# Design review: an antibody Fv against an addiction module antidote protein

The target is an addiction module antidote protein from Gammaproteobacteria, or possibly one domain of it: MGKTAEFKTSDYLQSEQDRAEYLKVALESNDDKLILLAMREIIDSMGGMSQLSQDTGLARESLYRTLSKKGNPRFDTLIKLLDYIGLEIDFIPKHKKAV

The starting Fv is: VH: DVKLQESGGGLVQPGGSLKLSCAASGFTFSSFGMSWVRQTPEKRLEWVAYINADGSRIYYPDTVKGRFTISRDNAKNTLYLQMNSLKEDTAMYYCARHRTLPFNPDSKEVWGAGTTVTVSS VL: DIQMTQSPSSLSASLGGKVTITCKASQDIEEHLAWYQHKPGKGPRLLIHYAWYELPGIPSRFSGSGSGRDYSFSISNLEPEDIATYYCLQSFKGFTFGGGTKLEIK

Folding the sequences together gives this model.
Amino acid sequence: MGKTAEFKTSDYLQSEQDRAEYLKVALESNDDKLILLAMREIIDSMGGMSQLSQDTGLARESLYRTLSKKGNPRFDTLIKLLDYIGLEIDFIPKHKKAV
Amino acid sequence: DVKLQESGGGLVQPGGSLKLSCAASGFTFSSFGMSWVRQTPEKRLEWVAYINADGSRIYYPDTVKGRFTISRDNAKNTLYLQMNSLKEDTAMYYCARHRTLPFNPDSKEVWGAGTTVTVSS
Amino acid sequence: DIQMTQSPSSLSASLGGKVTITCKASQDIEEHLAWYQHKPGKGPRLLIHYAWYELPGIPSRFSGSGSGRDYSFSISNLEPEDIATYYCLQSFKGFTFGGGTKLEIK
């Protein structure tokens, strides 16, 4: 009967732009564990791991392990998760970021 | 400076009512979720009410559900707690602003200094 | 409702030392666990988010870990300012604080 951390985080992760900015902040930390945490919090705001498993066909146990502190998702899994949350990868040259 | 100032505490008889206020300043009040948290005389902390930024989502634990009502007036930058049917509710009551994102230093969690409610005959 | 069992209820340690506080949840809370510091006359201060993430501005000598039902919080290189009561908070299903741990430095 319980739901994941629905009370606070979902207020700030409702739009795809909010989710993108949250992941951008996490990526700027240069800590891949924070990126996985941010993805998990976004998924929690969208109905949780059960809904994700149902919608993507990925096994629940695999998703919990993949999005854990020690997770190391396969690239194809990462792309599928990003697509689910409404995001895609874009490549920006490092020199452009510095300018 | 971000500031939260509670008021309205006092002595009240069992079965009585009391309304707490929390005046907010130094930030855009309507952008933040807010809570009331109490510390009992035994030094236990208990979350007693939550309300999100626009007031559309509210949570109470079973210990106060049906007796306490959290509300907010975003035009007046004020959070409220209406407490009815008071019984074992003696505590220091804190007003708290939740952070917006875990990684954003500019929107950190903030707490007031608290206001005391004493329920006794 | 989820129960949180925090241990120990009090402890005493030396300056420069290390202490560890634990919280056990009555069910899996999927790392939805925070750690707070509370000093008399002030409101509680959030230190650790999501079991292990130290908020910006929090000294690195504070750390958190754990998963499932079992969580730990440690303070290394104890300083006088660390005298406080520490609480865990689960936010997986509602909000439940642990019973608190009063830290004294001798």

Heavy and light chain residues carry the prefixes H: and L:, and residues without a prefix belong to the target. Numbering is sequential along each chain and follows no antibody scheme. Every structure and binding outcome here is a prediction from a modeled interface, and none is measured.

The site is largely helical. In the starting complex, the heavy chain meets F7, D11 and Y12, and its CDR-H3 lies across a hydrophobic patch of Y22, V25, A26 and L34. The light chain covers K33 and L37 and makes polar contacts with R40, E41 and D44.

## CDR-H3 and the patch around Y22

The first mutant, H:R99E/H:F103P, replaces an arginine that grazes Y12 and a phenylalanine that covers Y22, V25, A26 and L34. Against the starting design, our first incumbent, the pair is predicted to make a poorer binder. The model finds no reliable pose, so contacts cannot show whether the charge reversal, the proline or both are responsible.

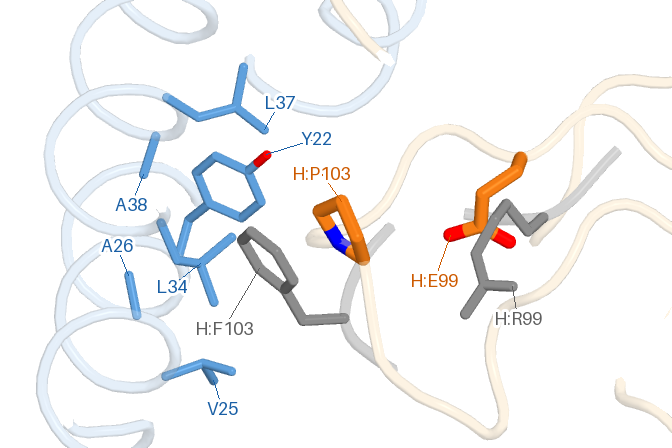
H:R99E/H:F103P near Y22, V25, A26 and L34, with old side chains in gray, new ones in orange and target residues in blue. Only one of the repeated predictions is pictured each time, with dashes for its possible hydrogen bonds; the text goes by what most predictions agree on, which may be fewer bonds.

H:F103M alone exchanges the ring on that hydrophobic patch for a flexible thioether. Adding it is expected to make binding little different, and the incumbent stays. The methionine only brushes Y22, while H:R99 gains a salt bridge to E41 and L:Y50 settles against the same glutamate. These gains may offset the lost packing.

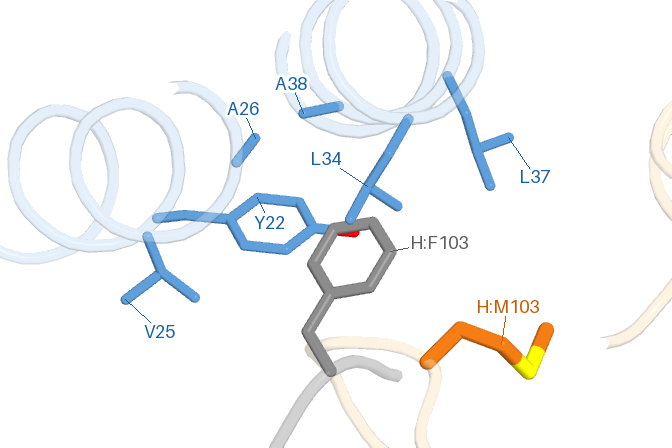
H:F103M beside Y22, V25, A26 and L34.

H:F103L puts a branched aliphatic side chain in place of the same ring. In silico, it should leave affinity about the same, and it is not kept. Leucine reaches the same target residues as phenylalanine, and L:D28 gains a salt bridge to R60. The patch apparently does not require an aromatic partner.

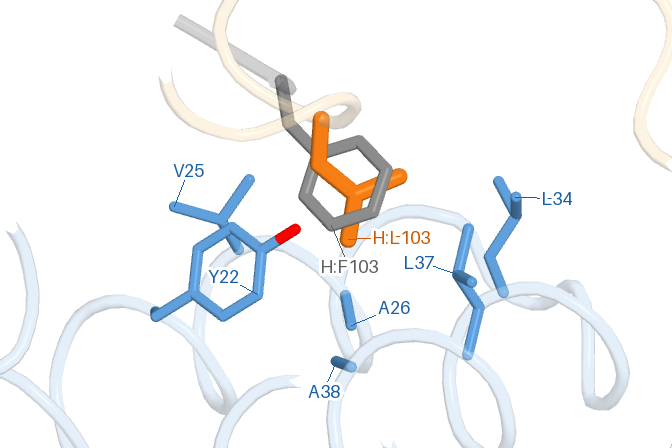
H:F103L with Y22, V25, A26 and L34.

H:L101P changes a leucine that rests on Y22. The mutation is predicted to improve binding, and this mutant becomes the incumbent. Proline contacts both Y12 and Y22, its neighbor H:P102 moves from Y22 to V25, and H:F103 leaves V25 and L34. Proline rings sit well against aromatic side chains, and consecutive prolines may also stiffen the loop in a useful shape.

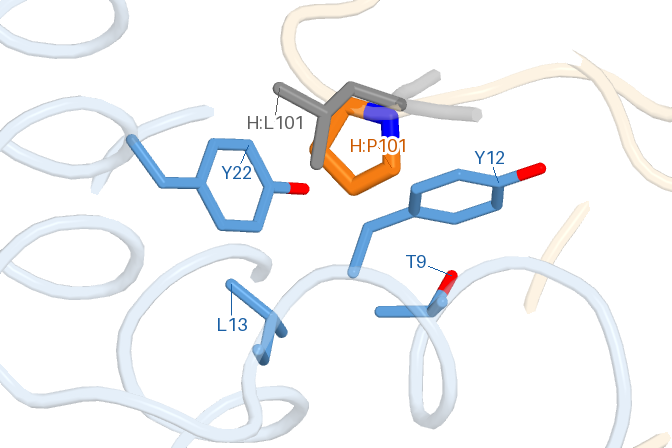
H:L101P among T9, Y12, L13 and Y22.

## Around F7 and Y12

L:S91A/L:F95K alters two CDR-L3 residues at F7, which the serine skims and the phenylalanine leans on. Against the incumbent, the pair is predicted to leave binding essentially unchanged, and it is set aside. Alanine makes no lasting contact, while lysine still lies against F7, perhaps using its methylene groups in place of the ring.

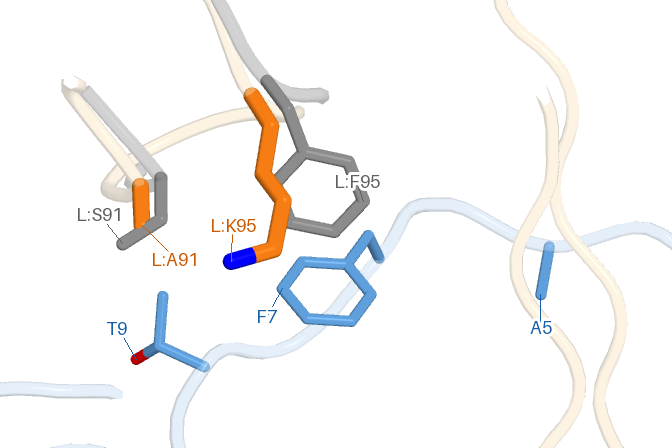
L:S91A/L:F95K near A5, F7 and T9.

H:T100W greatly enlarges a CDR-H3 residue that sits against Y12. Adding it is expected to make binding weaker. Tryptophan reaches T9, Y12, L13 and Y22, but H:P101 loses Y12 and H:P102 returns from V25 to Y22. The indole probably crowds the arrangement that came with H:P101, so touching more of the target need not help.

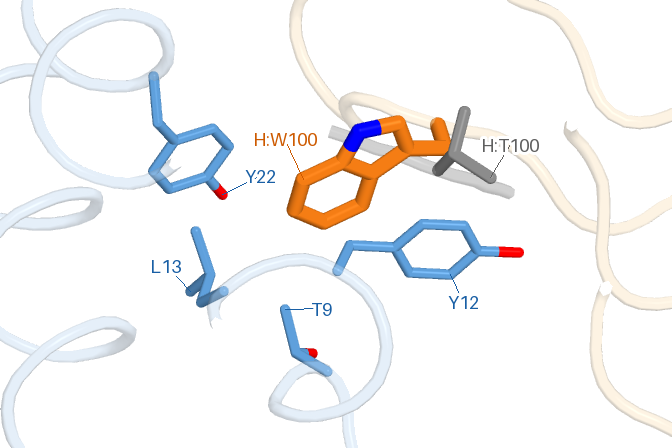
H:T100W with T9, Y12, L13 and Y22.

## The light chain at R40 and K69

L:E30R reverses a CDR-L1 charge. The glutamate makes a backbone hydrogen bond to R40 but lies near the similarly charged D44. In silico, the mutation should lower affinity for the target. Arginine hardly engages R40, and L:H32 loses its hydrogen bond to D44. Any relief of repulsion may be outweighed by placing a long, positive side chain near R40.

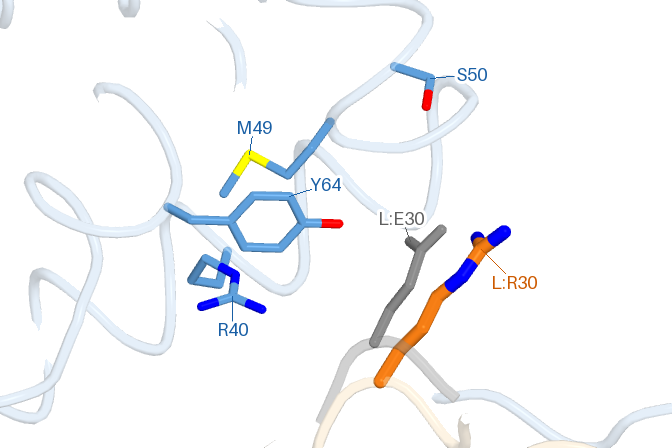
L:E30R near R40, M49, S50 and Y64.

L:W52D removes a CDR-L2 indole that lies against K33, L37 and K69. It is predicted to weaken binding. Aspartate keeps contact with K69 and adds a backbone hydrogen bond to it, but no longer reaches K33 or L37. Despite its lysines, this surface seems to favor broad nonpolar coverage over a short, complementary charge.

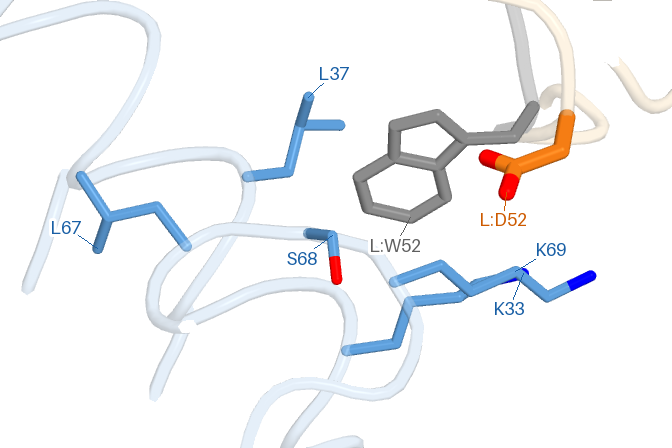
L:W52D beside K33, L37 and K69.

## The target's N-terminal segment

H:P101W/L:K93Y replaces the proline on Y12 and Y22, together with a CDR-L3 lysine that has no persistent partner. Against the incumbent, this mutant is predicted to be a poorer binder. Tryptophan still meets both tyrosines, and L:Y93 lies against E6 and hydrogen bonds to it. However, H:P102 leaves V25, and L:Y53 loses D31 and K33. A change in CDR-H3 shape is plausible, though neither mutation is tested alone.

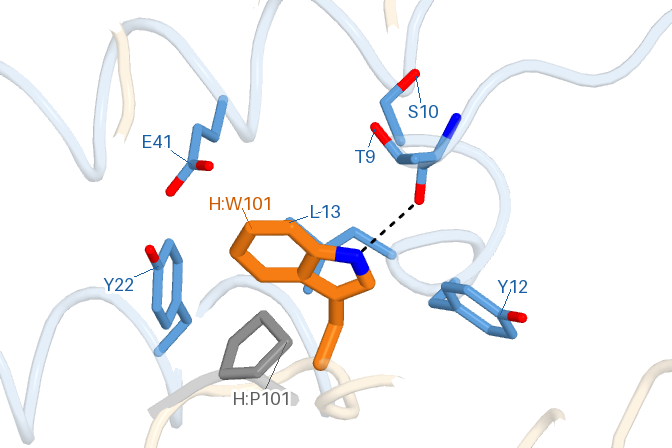
H:P101W among T9, Y12, L13 and Y22.

H:Y50W changes a CDR-H2 tyrosine that rests on F7 and hydrogen bonds to D11. Adding it should make no real difference to predicted binding, so tyrosine stays. Tryptophan keeps F7 and gives up the bond to D11, suggesting that this bond is dispensable or is offset by added CDR-H3 contacts with Y22 and L34.

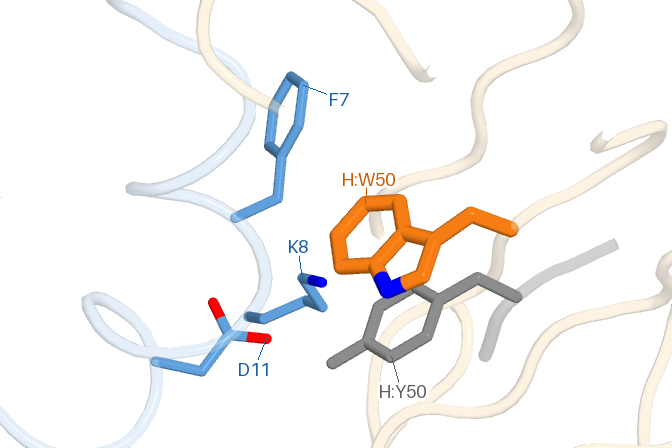
H:Y50W beside F7, K8 and D11.

L:F92D puts an acid in place of a CDR-L3 phenylalanine with no stable target contact. In silico, it should raise affinity greatly, and it joins H:L101P in the incumbent. Aspartate forms a salt bridge with K3, and its backbone hydrogen bonds to the backbones of T4 and A5.

The pose also shifts: H:Y50 gains K8, H:R57 gains F7 and H:N52 bonds to D11, while L:F95 leaves F7 and L:H49 loses its bond to E41. The charge pair probably helps align the target's N-terminal segment along CDR-L3, allowing the main chains to pair.

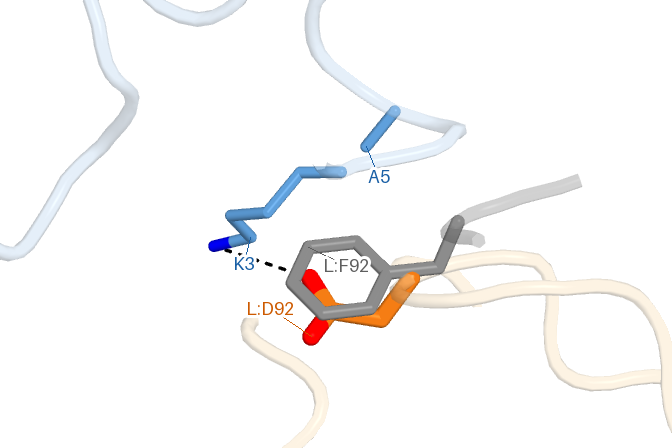
L:F92D with K3 and A5.

## CDR-L2 and CDR-H3 at L34 and Y12

L:Y53F removes the hydroxyl from a ring that contacts K33, L34 and L37. It is predicted to have little effect on binding and is not carried forward. Phenylalanine retains only L37, while H:D106 gains contact with L34 and H:P101 with T9. The hydroxyl appears nonessential, perhaps because other residues compensate.

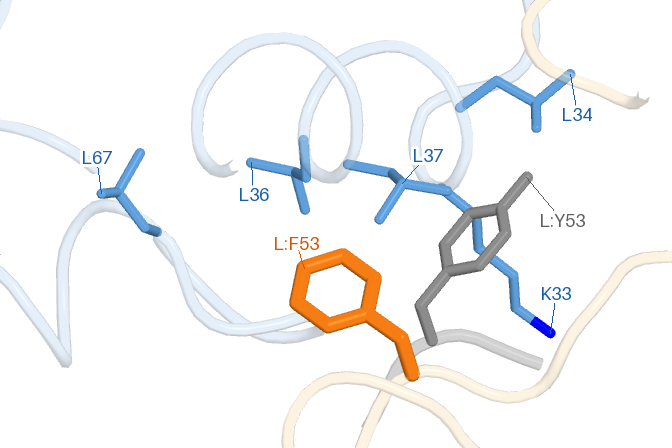
L:Y53F near K33, L34 and L37.

H:T100P replaces the threonine on Y12, creating a run of three prolines. Against the incumbent, it is predicted to make a much poorer binder. Proline still touches Y12, but the pose moves and the salt bridge from H:R99 to E41 breaks. H:Y50 also loses K8, and H:R57 loses F7. With tryptophan also disfavored, this position may need both modest size and a backbone free of proline's constraints.

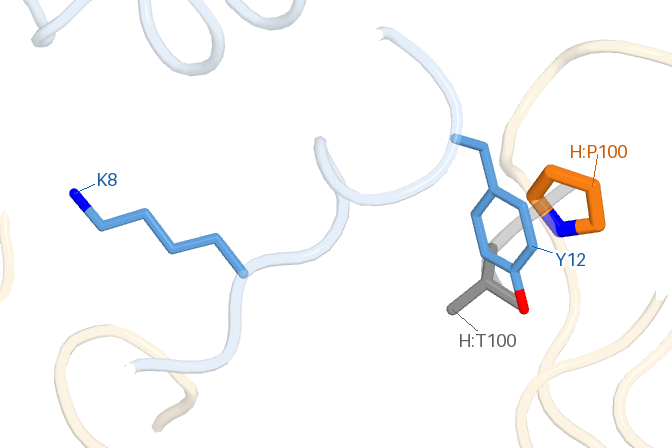
H:T100P beside K8 and Y12.

H:D106R reverses the charge of a CDR-H3 residue in only glancing contact with L34. Adding it is expected to make binding far weaker. Arginine finds no steady partner, and the Fv shifts, losing heavy chain contacts with F7, K8 and D11. The aspartate's own contact does not explain so large an effect. It may instead support the loop's conformation or charge balance.

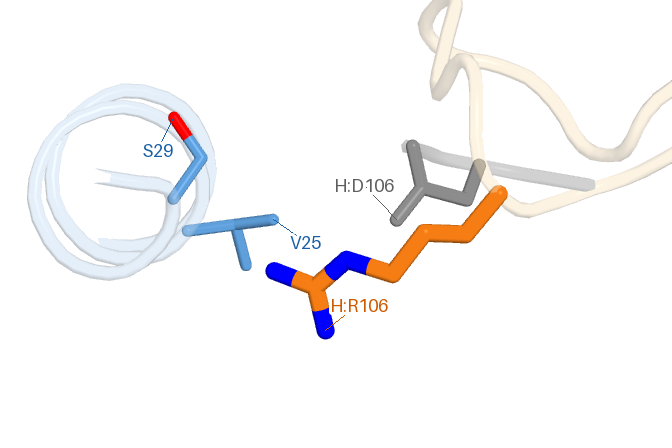
H:D106R near V25 and S29, with the old binder laid onto the new pose.

## CDR-L3 at A5 and the surfaces around Y22 and R40

L:S91T adds a methyl group to a serine whose backbone now pairs with that of A5. In silico, it should lower affinity. Threonine holds no regular target contact, the pose shifts, and L:E30 loses its bond to the M49 backbone. Branching near the main chain may obstruct the pairing. Alanine was tolerated in the earlier double mutant, but the bond to A5 had not yet formed.

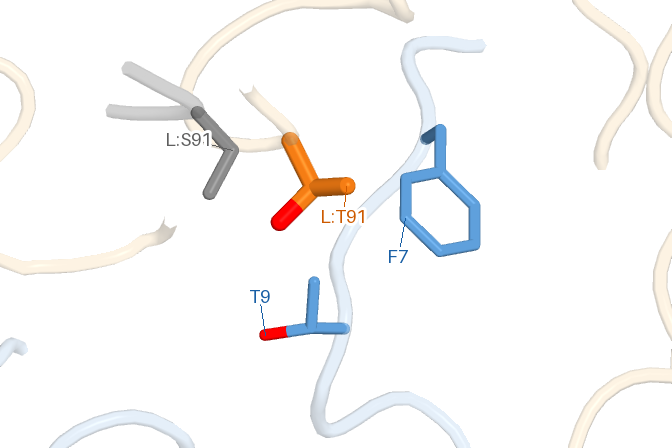
L:S91T near F7 and T9.

H:F103M/L:E31Q changes a phenylalanine that now rests on E21, and a glutamate that forms a salt bridge with R40 and lies against Y64. The pair is predicted to improve binding, and both mutations enter the incumbent. Methionine nestles against L13 and Y22, while glutamine keeps Y64 and holds R40 through a hydrogen bond. H:F103M alone was neutral in the starting design, so the gain could come from glutamine, from methionine in the shifted pose, or from both.

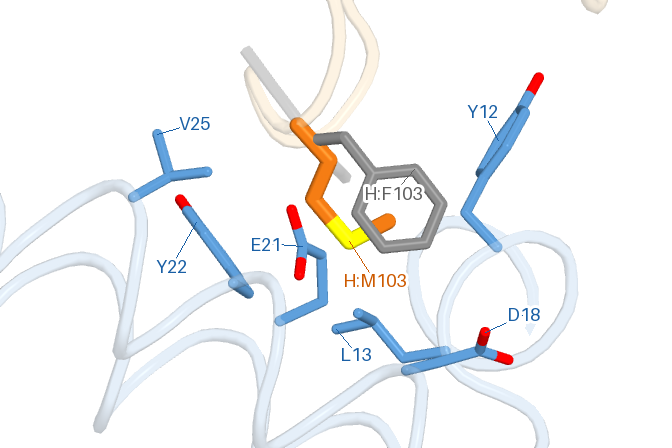
H:F103M among L13, E21 and Y22.

H:N52A/L:Y50F strips polar groups from both chains. The asparagine now only skirts D11, whereas the tyrosine lies along L37, R40, E41 and D44 and hydrogen bonds to D44. Against the incumbent, the mutant is predicted to bind less well. Alanine stays marginally in touch with D11, phenylalanine keeps only L37 and R40, and H:H98 loses its bond to K8. The missing hydroxyl is a plausible cause, but the two mutations cannot be separated.

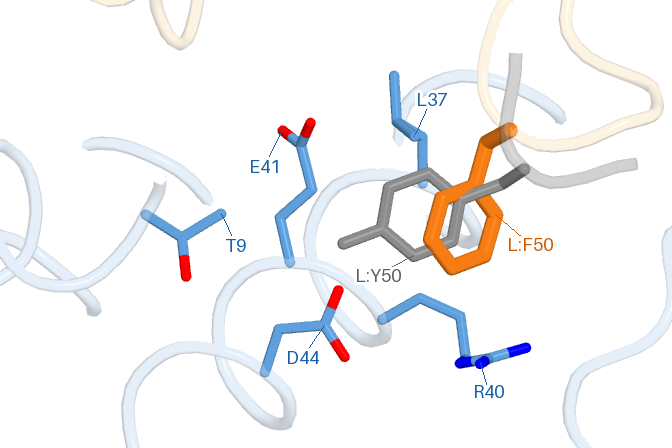
L:Y50F with L37, R40, E41 and D44.

L:Q31F/L:D92I makes two polar positions hydrophobic. The glutamine engages R40 and Y64, and the aspartate holds K3, T4 and A5. Adding the pair is expected to make binding much weaker. Phenylalanine keeps Y64 without the bond to R40, isoleucine makes no sustained contact, and L:E30 loses its own salt bridge to K3. Release of the N-terminal segment would fit the earlier effect of L:F92D, although L:Q31F may contribute too.

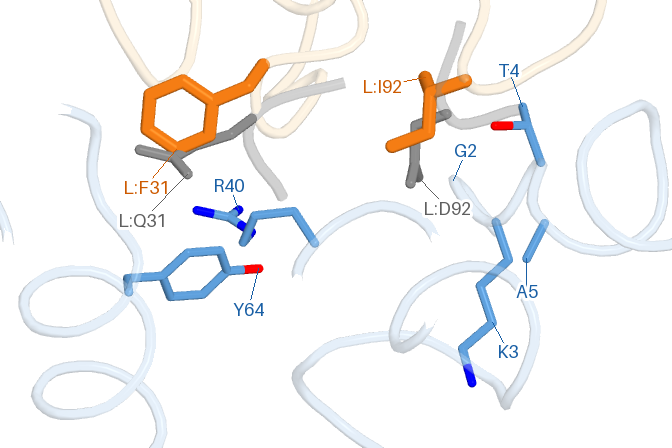
L:Q31F/L:D92I with K3, T4, A5, R40 and Y64.

## The interface as a whole

The best design carries H:L101P/H:F103M/L:E31Q/L:F92D. It is predicted to bind far better than the start, and its interface is modeled with confidence.

Its sequence is: VH: DVKLQESGGGLVQPGGSLKLSCAASGFTFSSFGMSWVRQTPEKRLEWVAYINADGSRIYYPDTVKGRFTISRDNAKNTLYLQMNSLKEDTAMYYCARHRTPPMNPDSKEVWGAGTTVTVSS VL: DIQMTQSPSSLSASLGGKVTITCKASQDIEQHLAWYQHKPGKGPRLLIHYAWYELPGIPSRFSGSGSGRDYSFSISNLEPEDIATYYCLQSDKGFTFGGGTKLEIK

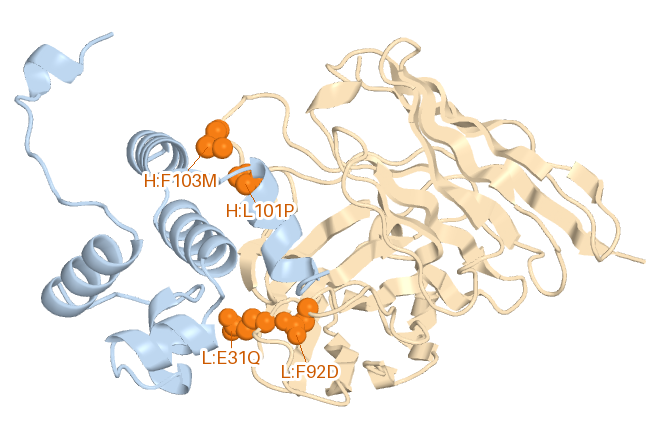
The final complex, with the target in pale blue, the binder in pale orange and side chains that differ from the start as orange spheres.

The predictions favor, above all, a binder that holds the target's N-terminal segment. That means aspartate at L:92 facing K3, serine at L:91, and a CDR-L3 backbone able to pair with T4 and A5.

On the Y12 and Y22 patch, they favor threonine at H:100 followed by proline at H:101. H:103 accepts several hydrophobic side chains in the starting design, and the best design combines methionine there with L:Q31, which hydrogen bonds to R40. Along the helix from K33 to D44, the preferred binder presents aromatics: tryptophan at L:52, tyrosine or phenylalanine at L:53, and probably tyrosine at L:50 for its bond to D44. At H:50, either tyrosine or tryptophan can cover F7.

The predictions argue against arginine in place of L:E30 or H:D106, tryptophan or proline at H:100, threonine at L:91, and a short acid at L:52. They also disfavor making L:31 and L:92 hydrophobic together. Residues with little direct contact deserve care, since mutations at L:92 and H:106 both move the pose and bring large changes in predicted binding.